Antibody Fv designs against a ribosome recycling factor domain

A tyrosine on a loop between two strands is the landmark of this site, and both antibody chains gather around it. The target is a ribosome recycling factor domain-containing protein from Pseudomonadota, possibly one domain of it.

Target sequence: MNDEFDIENIRKRMNGALESVKNDFKSLRTGRASSSILDNITVEVYGSKLPISQCATINIPEPRLITINVWDKENVSAIEKSIQNSGLGINPVTEGNLITSSIT

Starting Fv: VH: QVQLVQSGAEVKKPGASVKVSCKASGYTITTYILHWVRQAPGQGLEWMGETIISTGDDTYNEKFKGKATMTRDTSTSTAYMELSSLRSEDTAVYYCTILYLGKAYENYWGQGTLVTVSS VL: DIVMTQTPLSLSVTPGQPASISCRSSQSYVSSNGINPLEWYLQKPGQSPKLLIYKASNRASGVPDRFSGSGSGTDFTLKISRVEAEDVGVYYCFQKSADSKTFGQGTKLEIK

Folding the sequences together gives this model.
Amino acid sequence: MNDEFDIENIRKRMNGALESVKNDFKSLRTGRASSSILDNITVEVYGSKLPISQCATINIPEPRLITINVWDKENVSAIEKSIQNSGLGINPVTEGNLITSSIT
Amino acid sequence: QVQLVQSGAEVKKPGASVKVSCKASGYTITTYILHWVRQAPGQGLEWMGETIISTGDDTYNEKFKGKATMTRDTSTSTAYMELSSLRSEDTAVYYCTILYLGKAYENYWGQGTLVTVSS
Amino acid sequence: DIVMTQTPLSLSVTPGQPASISCRSSQSYVSSNGINPLEWYLQKPGQSPKLLIYKASNRASGVPDRFSGSGSGTDFTLKISRVEAEDVGVYYCFQKSADSKTFGQGTKLEIK
Repeated sequence: MNDEFDIENIRKRMNGALESVKNDFKSLRTGRASSSILDNITVEVYGSKLPISQCATINIPEPRLITINVWDKENVSAIEKSIQNSGLGINPVTEGNLITSSIT
Repeated sequence: QVQLVQSGAEVKKPGASVKVSCKASGYTITTYILHWVRQAPGQGLEWMGETIISTGDDTYNEKFKGKATMTRDTSTSTAYMELSSLRSEDTAVYYCTILYLGKAYENYWGQGTLVTVSS
Repeated sequence: DIVMTQTPLSLSVTPGQPASISCRSSQSYVSSNGINPLEWYLQKPGQSPKLLIYKASNRASGVPDRFSGSGSGTDFTLKISRVEAEDVGVYYCFQKSADSKTFGQGTKLEIK
């Protein structure tokens, strides 16, 4: 089993072409974490609005767990706030430079 | 090892357009904030605008809105700035520069591209 | 727009002596997380600019410790504790904000 094959299988189901956008959200609801879930979240850092991937390292150590290792400690609070305000229902927990989020 | 290599010098007549390129090597340009800065002969530095390479979001200095257009080609790690309706006052060296907000805050500059606008 | 005013615009310094360059902004800016995005650059003759100081007071990688930055609000200072011949060039401050970024007019440092 791999996630690429599951995504491809959903896409190749020609039945229900009306719901192609919903297929992207099914991976969120099946509890598989992906760093792309954070792609649209921006943070004001150093005079610019940046995606999280340009100010932190994002890892998926387990299927329902996202870790964000913030490079500059001073940005931790801003990143945590941006995740909380994103409306994705991701609940960040912060310890030092590390932000941990579980997908529910 | 990051290098920014810009296109060669250009001579243009008033009213023409020019497109300056900035190619990054050593890093994927999609991971940086890229700025364009100009310097007229004997003058100081002037910020023109920035692009967040990963999102394509641009912010322009108000002075250059409508004159400068920033674009990017992430497949070739190249950023572009096009200047339209050139005037003699646009004669300058044009720099690209990037800032990586990693652990060490790395900054790199291109060698500059001289654009000369003369009748 | 924010205007950045540098003083002096020109500076002649005997080798081994200190130098100080002031940069004043027309309005204060601090990003939402409290970071002050003010930078200092040196452009040596015939070269592209090089970052010296970021976050008002942090030295960039490879910058000698004789360079220091300080200040807050609208008033910022770059100090060179002991000027060397290789320090000649034009120094610029650079203020970032979410909507705009502005250089000072530059300070030319020469050795006398």

All structures and binding effects described here are computed rather than measured. Antibody residues are marked HC (heavy chain) or LC (light chain) and numbered sequentially along each chain; unmarked residues belong to the target.

At the start, the tyrosine, Tyr46, lies against CDR-H3 and all three light-chain CDRs. CDR-H1 and CDR-H2 cover Ser48, Leu50, Pro51 and Gln54, while LC Lys55 forms salt bridges with Asp72 and Glu74. Each trial is compared with the parent sequence, meaning the best design so far.

1. HC tyrosine 32 to leucine has a neutral predicted effect on binding. Both side chains only graze Gln54 from CDR-H1, which suggests that the ring contributes little. The pose shifts, adding a hydrogen bond from HC Thr31 to the Gln54 backbone and bringing LC Ala98 against Glu44. The swap is not kept.

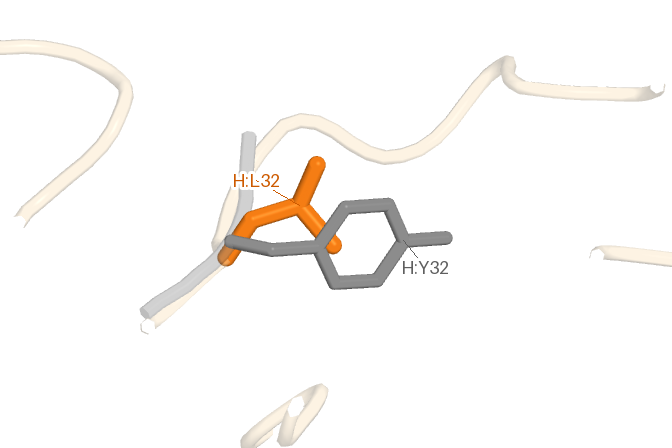
HC tyrosine 32 to leucine, with the old binder laid onto the new pose, the old side chain gray and the new one orange; target residues, blue in close-ups, are too distant to appear here. Each close-up shows one of several predicted models, with close polar atoms joined by dashes; only those that persist from model to model count as bonds in the text.

2. In the HC glutamate 50 to isoleucine variant, the modelled interaction with the target is weakened. The CDR-H2 glutamate hydrogen-bonds to Ser48, which a hydrocarbon side chain cannot do. Losing that bond is a plausible cause, but the variant cannot be placed reliably on the target, so its contacts are unknown. Glutamate stays.

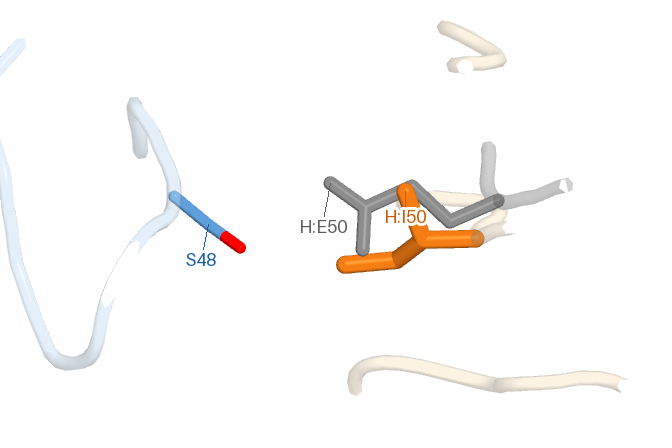
HC glutamate 50 to isoleucine, beside target Ser48.

3. For the LC asparagine 33 to threonine variant, predicted binding is on par with that of the parent sequence. This CDR-L1 position trades hydrogen bonds to Asn75 and the Glu74 backbone for packing against Ala78. Elsewhere, LC Ala98 meets Glu44 and HC Tyr105 loses its bond to Asp72. The added packing may offset the lost polar contacts, and asparagine is retained.

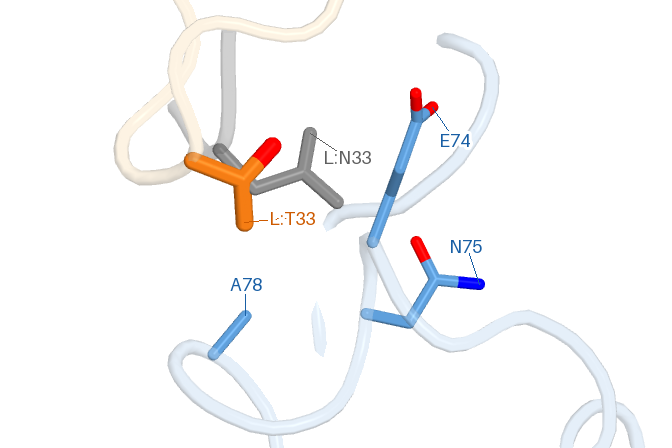
LC asparagine 33 to threonine, with target Glu74, Asn75 and Ala78.

4. Taken on its own, LC leucine 38 to valine appears binding-neutral in the model. The leucine only brushes Tyr46, and the shorter valine makes no lasting contact, so there is probably little to lose. LC Lys96 gains a hydrogen bond to the Tyr46 backbone without evident benefit. The parent sequence stands.

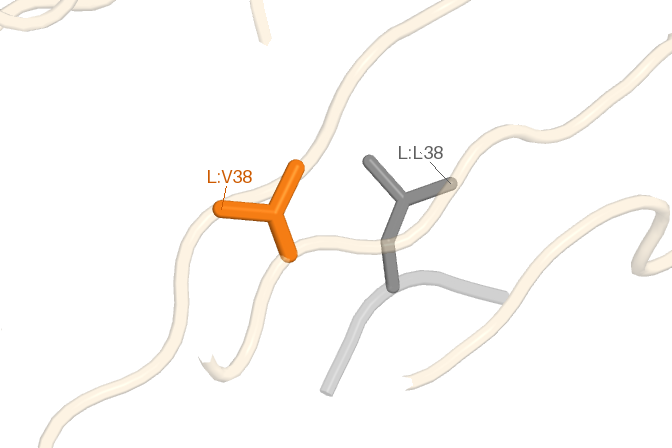
LC leucine 38 to valine, with no target residue near enough to draw.

5. Under the combined swaps of HC threonine 31 to tyrosine, HC leucine 99 to tyrosine and HC tyrosine 100 to phenylalanine, the interface is expected to become neither stronger nor weaker. HC Tyr31 rests against Gln54, which the threonine hardly reaches, and LC Ala98 meets Glu44. In CDR-H3, however, positions 99 and 100 let go of Tyr46 and Trp71 respectively, and HC Tyr105 loses its bond to Asp72. Gains and losses may cancel, though the individual effects cannot be separated. None of the swaps is kept.

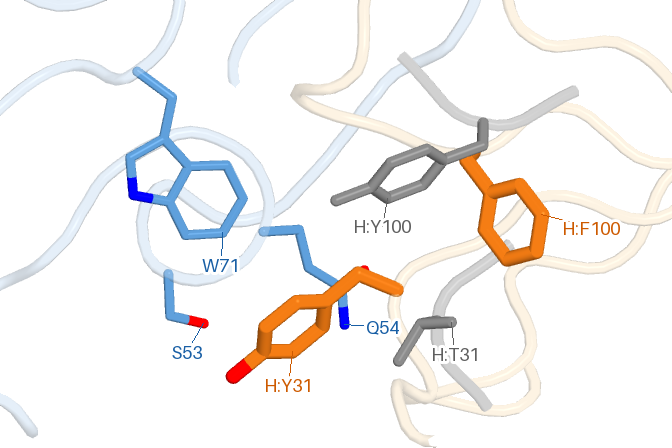
HC threonine 31 to tyrosine and HC tyrosine 100 to phenylalanine, with the old binder laid onto the new pose near target Ser53, Gln54 and Trp71.

6. HC glycine 102 to arginine has a strongly favorable predicted effect on binding. Where glycine scarcely meets Trp71, arginine reaches from CDR-H3 to lie against it and hydrogen-bond to Thr57. A long side chain ending in a flat, charged group suits an aromatic ring with a polar neighbor.

CDR-L1 also adjusts: LC Ser31 bonds to the Gly47 backbone, and LC Ser32 pairs backbone to backbone with Glu44. These gains apparently outweigh the lost contacts of HC Tyr105 with Asp72, LC Asn33 with Glu74 and LC Ile35 with Tyr46. This variant becomes the parent sequence.

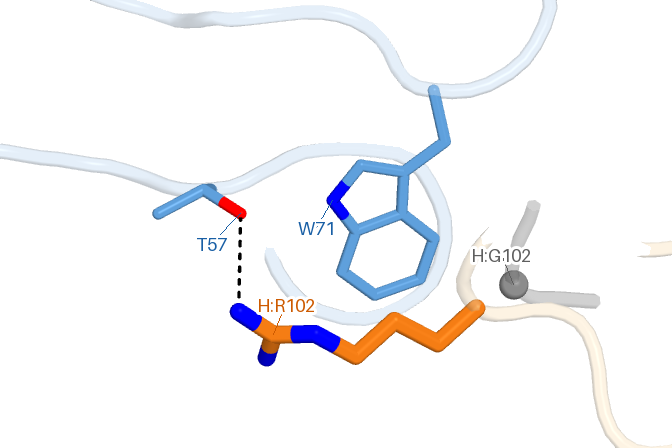
HC glycine 102 to arginine, with target Thr57 and Trp71.

7. In the LC serine 32 to lysine variant, the computed interaction is weakened. Serine sits against Glu44 and hydrogen-bonds to its backbone, whereas lysine merely skims Lys81. Its neighbors suffer too, as LC Ser31 releases Gly47 and LC Asn33 releases Val45 and Asn75. The swap seems to unseat this stretch of CDR-L1 and is dropped.

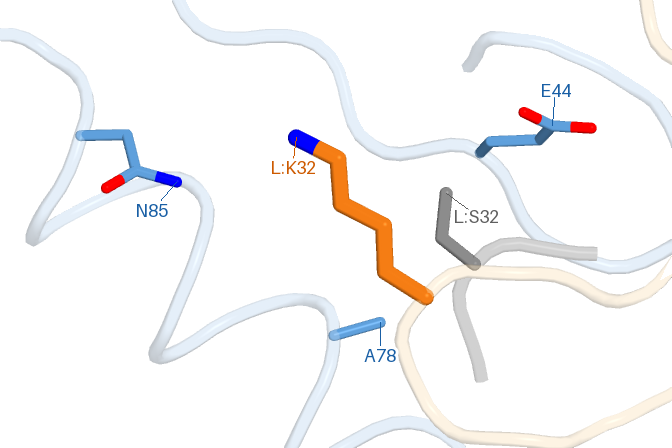
LC serine 32 to lysine, with target Glu44, Ala78 and Asn85.

8. For the LC serine 31 to glycine variant, predicted binding is stronger than that of the parent sequence. The contacts do not explain this, since a hydrogen bond to the Gly47 backbone gives way to a faint touch on Glu44. Glycine's backbone freedom may let the loop settle with less strain. The swap is carried forward alongside HC Arg102.

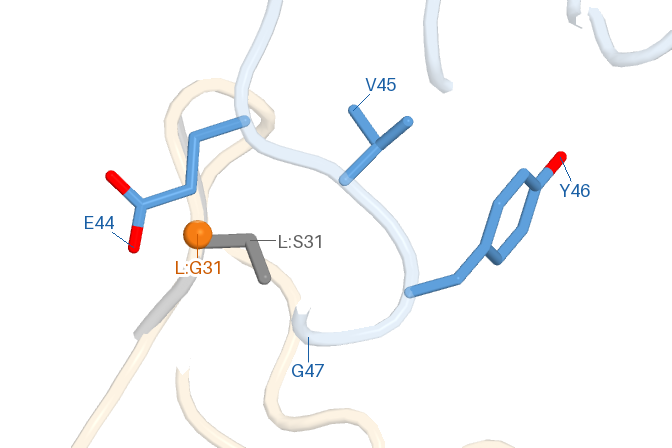
LC serine 31 to glycine, with target Glu44, Val45, Tyr46 and Gly47.

9. Taken on its own, HC tyrosine 32 to aspartate appears neutral for predicted binding. A backbone hydrogen bond with Gln54, present in this parent sequence, fades to a marginal contact, while HC Ser54 gains packing on that glutamine. As with leucine, the result suggests that the ring is dispensable. Tyrosine remains.

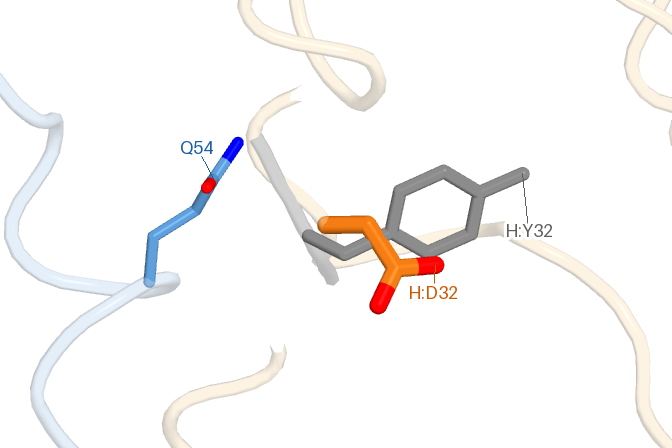
HC tyrosine 32 to aspartate, beside target Gln54.

10. With LC serine 32 changed to tyrosine, the interface is expected to become much weaker. Tyrosine still leans on Glu44, but the hydrogen bond between their backbones disappears. Packing alone seems a poor substitute for that pairing, and the swap is discarded.

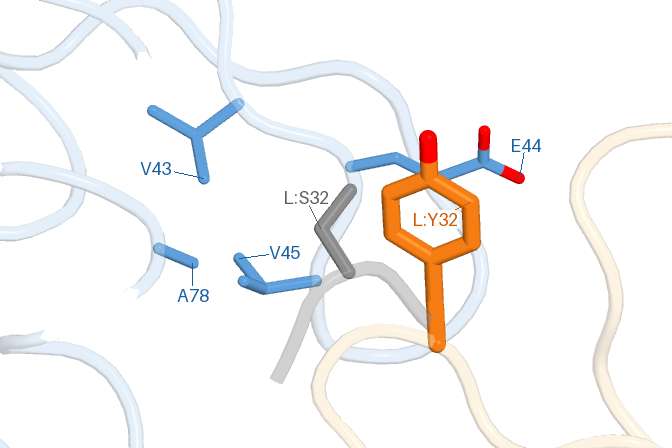
LC serine 32 to tyrosine, with target Val43, Glu44, Val45 and Ala78.

11. LC asparagine 33 to serine has a strongly unfavorable predicted effect on binding. Asparagine lies against Val45 and hydrogen-bonds to Asn75, while the shorter serine only grazes Glu74 and Ala78. Next door, LC Ser32 loses its backbone pairing and packing with Glu44. Threonine gives up the Asn75 bond harmlessly in trial 3, before that pairing forms, so the damage here may come mainly from unsettling the neighbor. Asparagine stays.

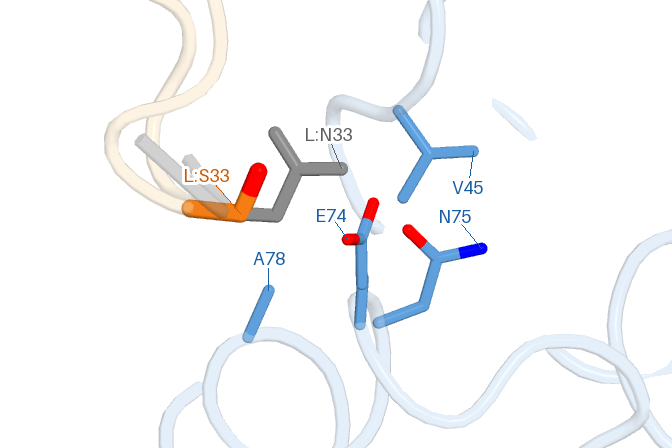
LC asparagine 33 to serine, with target Val45, Glu74, Asn75 and Ala78.

12. In the HC threonine 31 to leucine variant, the modelled interaction is greatly weakened. Local contacts offer little explanation, as threonine just brushes Ser53 and Gln54, and leucine just brushes Gln54. Farther off, CDR-H3 gains contacts with Tyr46, Trp71 and Asp72, but LC Ser32 comes off Glu44 and LC Asn33 off Val45. The cost may therefore lie in the light chain's hold. The swap is not kept.

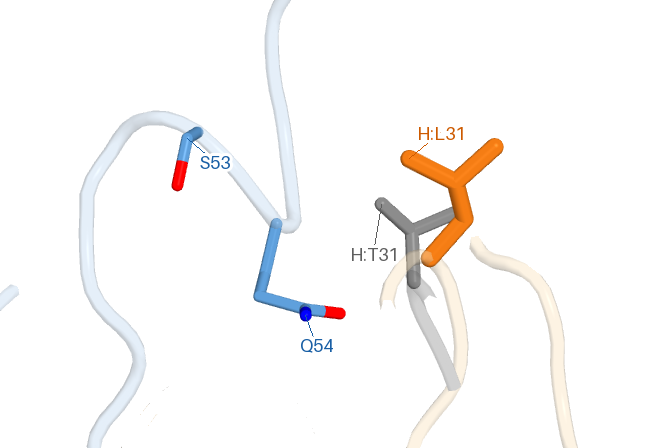
HC threonine 31 to leucine, with target Ser53 and Gln54.

13. For the HC threonine 31 to aspartate variant, computed binding roughly matches that of the parent sequence. Aspartate turns a marginal contact into a hydrogen bond with Gln54 and packing against Trp71, and LC Tyr29 gains packing on Glu44. Unlike leucine, it leaves the CDR-L1 contacts intact, which may explain why it is tolerated. The additions bring no clear advantage, so threonine remains.

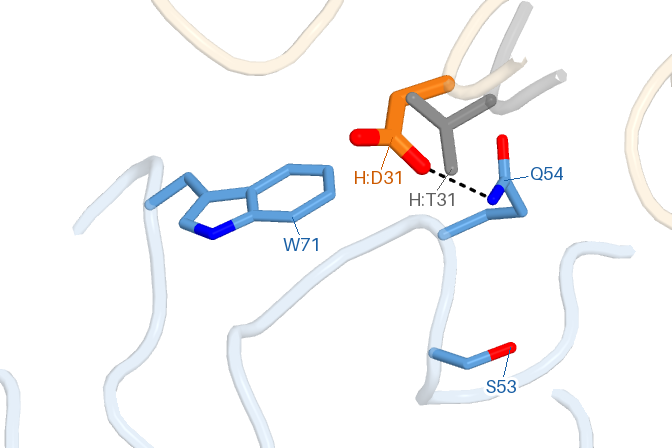
HC threonine 31 to aspartate, with target Ser53, Gln54 and Trp71.

14. Taken on its own, LC serine 32 to arginine appears to disfavor binding strongly in the model. Backbone pairing and packing with Glu44 give way to glancing contacts with Glu44 and Lys81, and LC Asn33 leaves Val45. Despite the opposite charges, no salt bridge forms with Glu44. The parent sequence is unchanged.

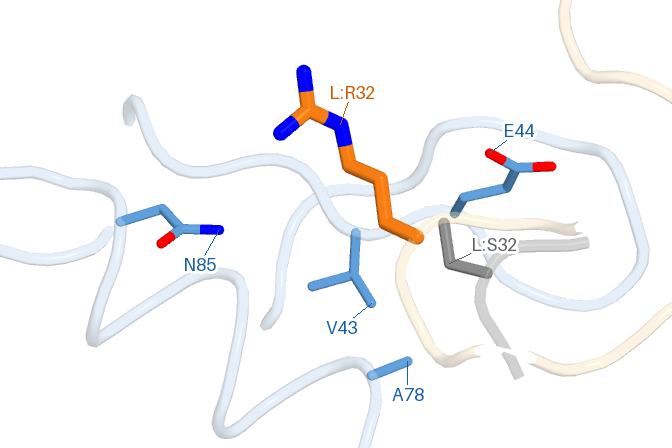
LC serine 32 to arginine, with target Val43, Glu44, Ala78 and Asn85.

15. Under the combined swaps of HC alanine 104 to glycine, LC serine 32 to glutamate and LC asparagine 36 to serine, the interface is expected to become stronger. LC Glu32 keeps the pairing and packing with Glu44 and adds a hydrogen bond to its backbone, although this brings like charges close. Elsewhere, HC Ile52 gains packing on Gln54, LC Tyr29 on Glu44 and LC Pro37 on Gly47. The other two swapped positions have no consistent target contact before or after, but they could alter loop shape, so no single swap earns the credit. All three are kept.

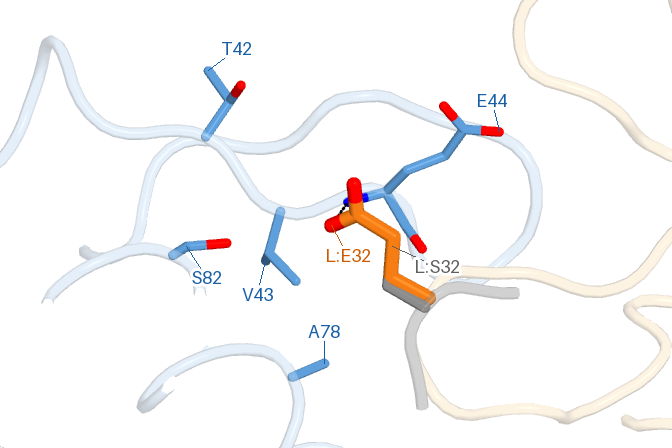
LC serine 32 to glutamate, with target Thr42, Val43, Glu44, Ala78 and Ser82.

The best design overall comes from trial 15 and carries HC Arg102, HC Gly104, LC Gly31, LC Glu32 and LC Ser36. Its predicted binding is far better than that of the starting Fv, and its interface is modelled with confidence.

Final Fv: VH: QVQLVQSGAEVKKPGASVKVSCKASGYTITTYILHWVRQAPGQGLEWMGETIISTGDDTYNEKFKGKATMTRDTSTSTAYMELSSLRSEDTAVYYCTILYLRKGYENYWGQGTLVTVSS VL: DIVMTQTPLSLSVTPGQPASISCRSSQSYVGENGISPLEWYLQKPGQSPKLLIYKASNRASGVPDRFSGSGSGTDFTLKISRVEAEDVGVYYCFQKSADSKTFGQGTKLEIK

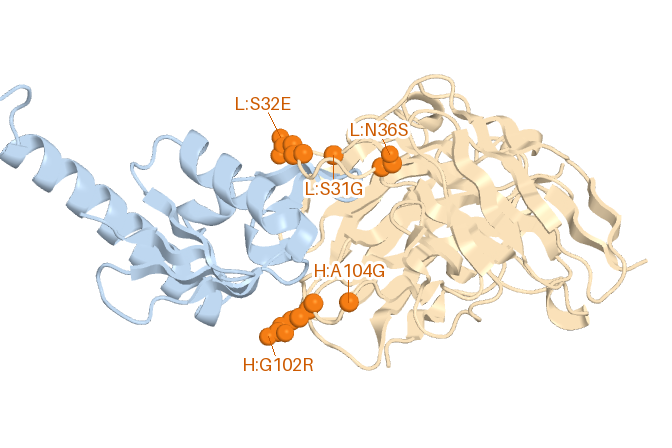
The whole final complex, with the target pale blue, the binder pale orange and the side chains that differ from the start as orange spheres.

The predictions favor a binder that surrounds Tyr46, here with HC Leu101, HC Tyr105, LC Pro37 and LC Lys55, while CDR-L3 bonds to the backbone of Tyr46 and Gly47. The best model retains a positive charge at LC 55 for Asp72 and Glu74, aliphatic side chains at HC 33 and 52 for Leu50, and hydrogen bonds from HC Glu50 to Ser48 and HC Ser54 to Gln54. The largest predicted gain comes from arginine at HC 102, whose contact with Trp71 persists in the final model although its Thr57 bond does not.

With that arginine present, the predictions also favor keeping CDR-L1 paired with the Glu44 backbone. That means glycine at LC 31, asparagine at LC 33, and at LC 32 either serine or, with its companion swaps, glutamate. They disfavor lysine, arginine or tyrosine at LC 32, serine at LC 33 and leucine at HC 31, all of which break the pairing, as well as isoleucine at HC 50. Near Glu44, backbone fit is a better guide to predicted binding than complementary charge.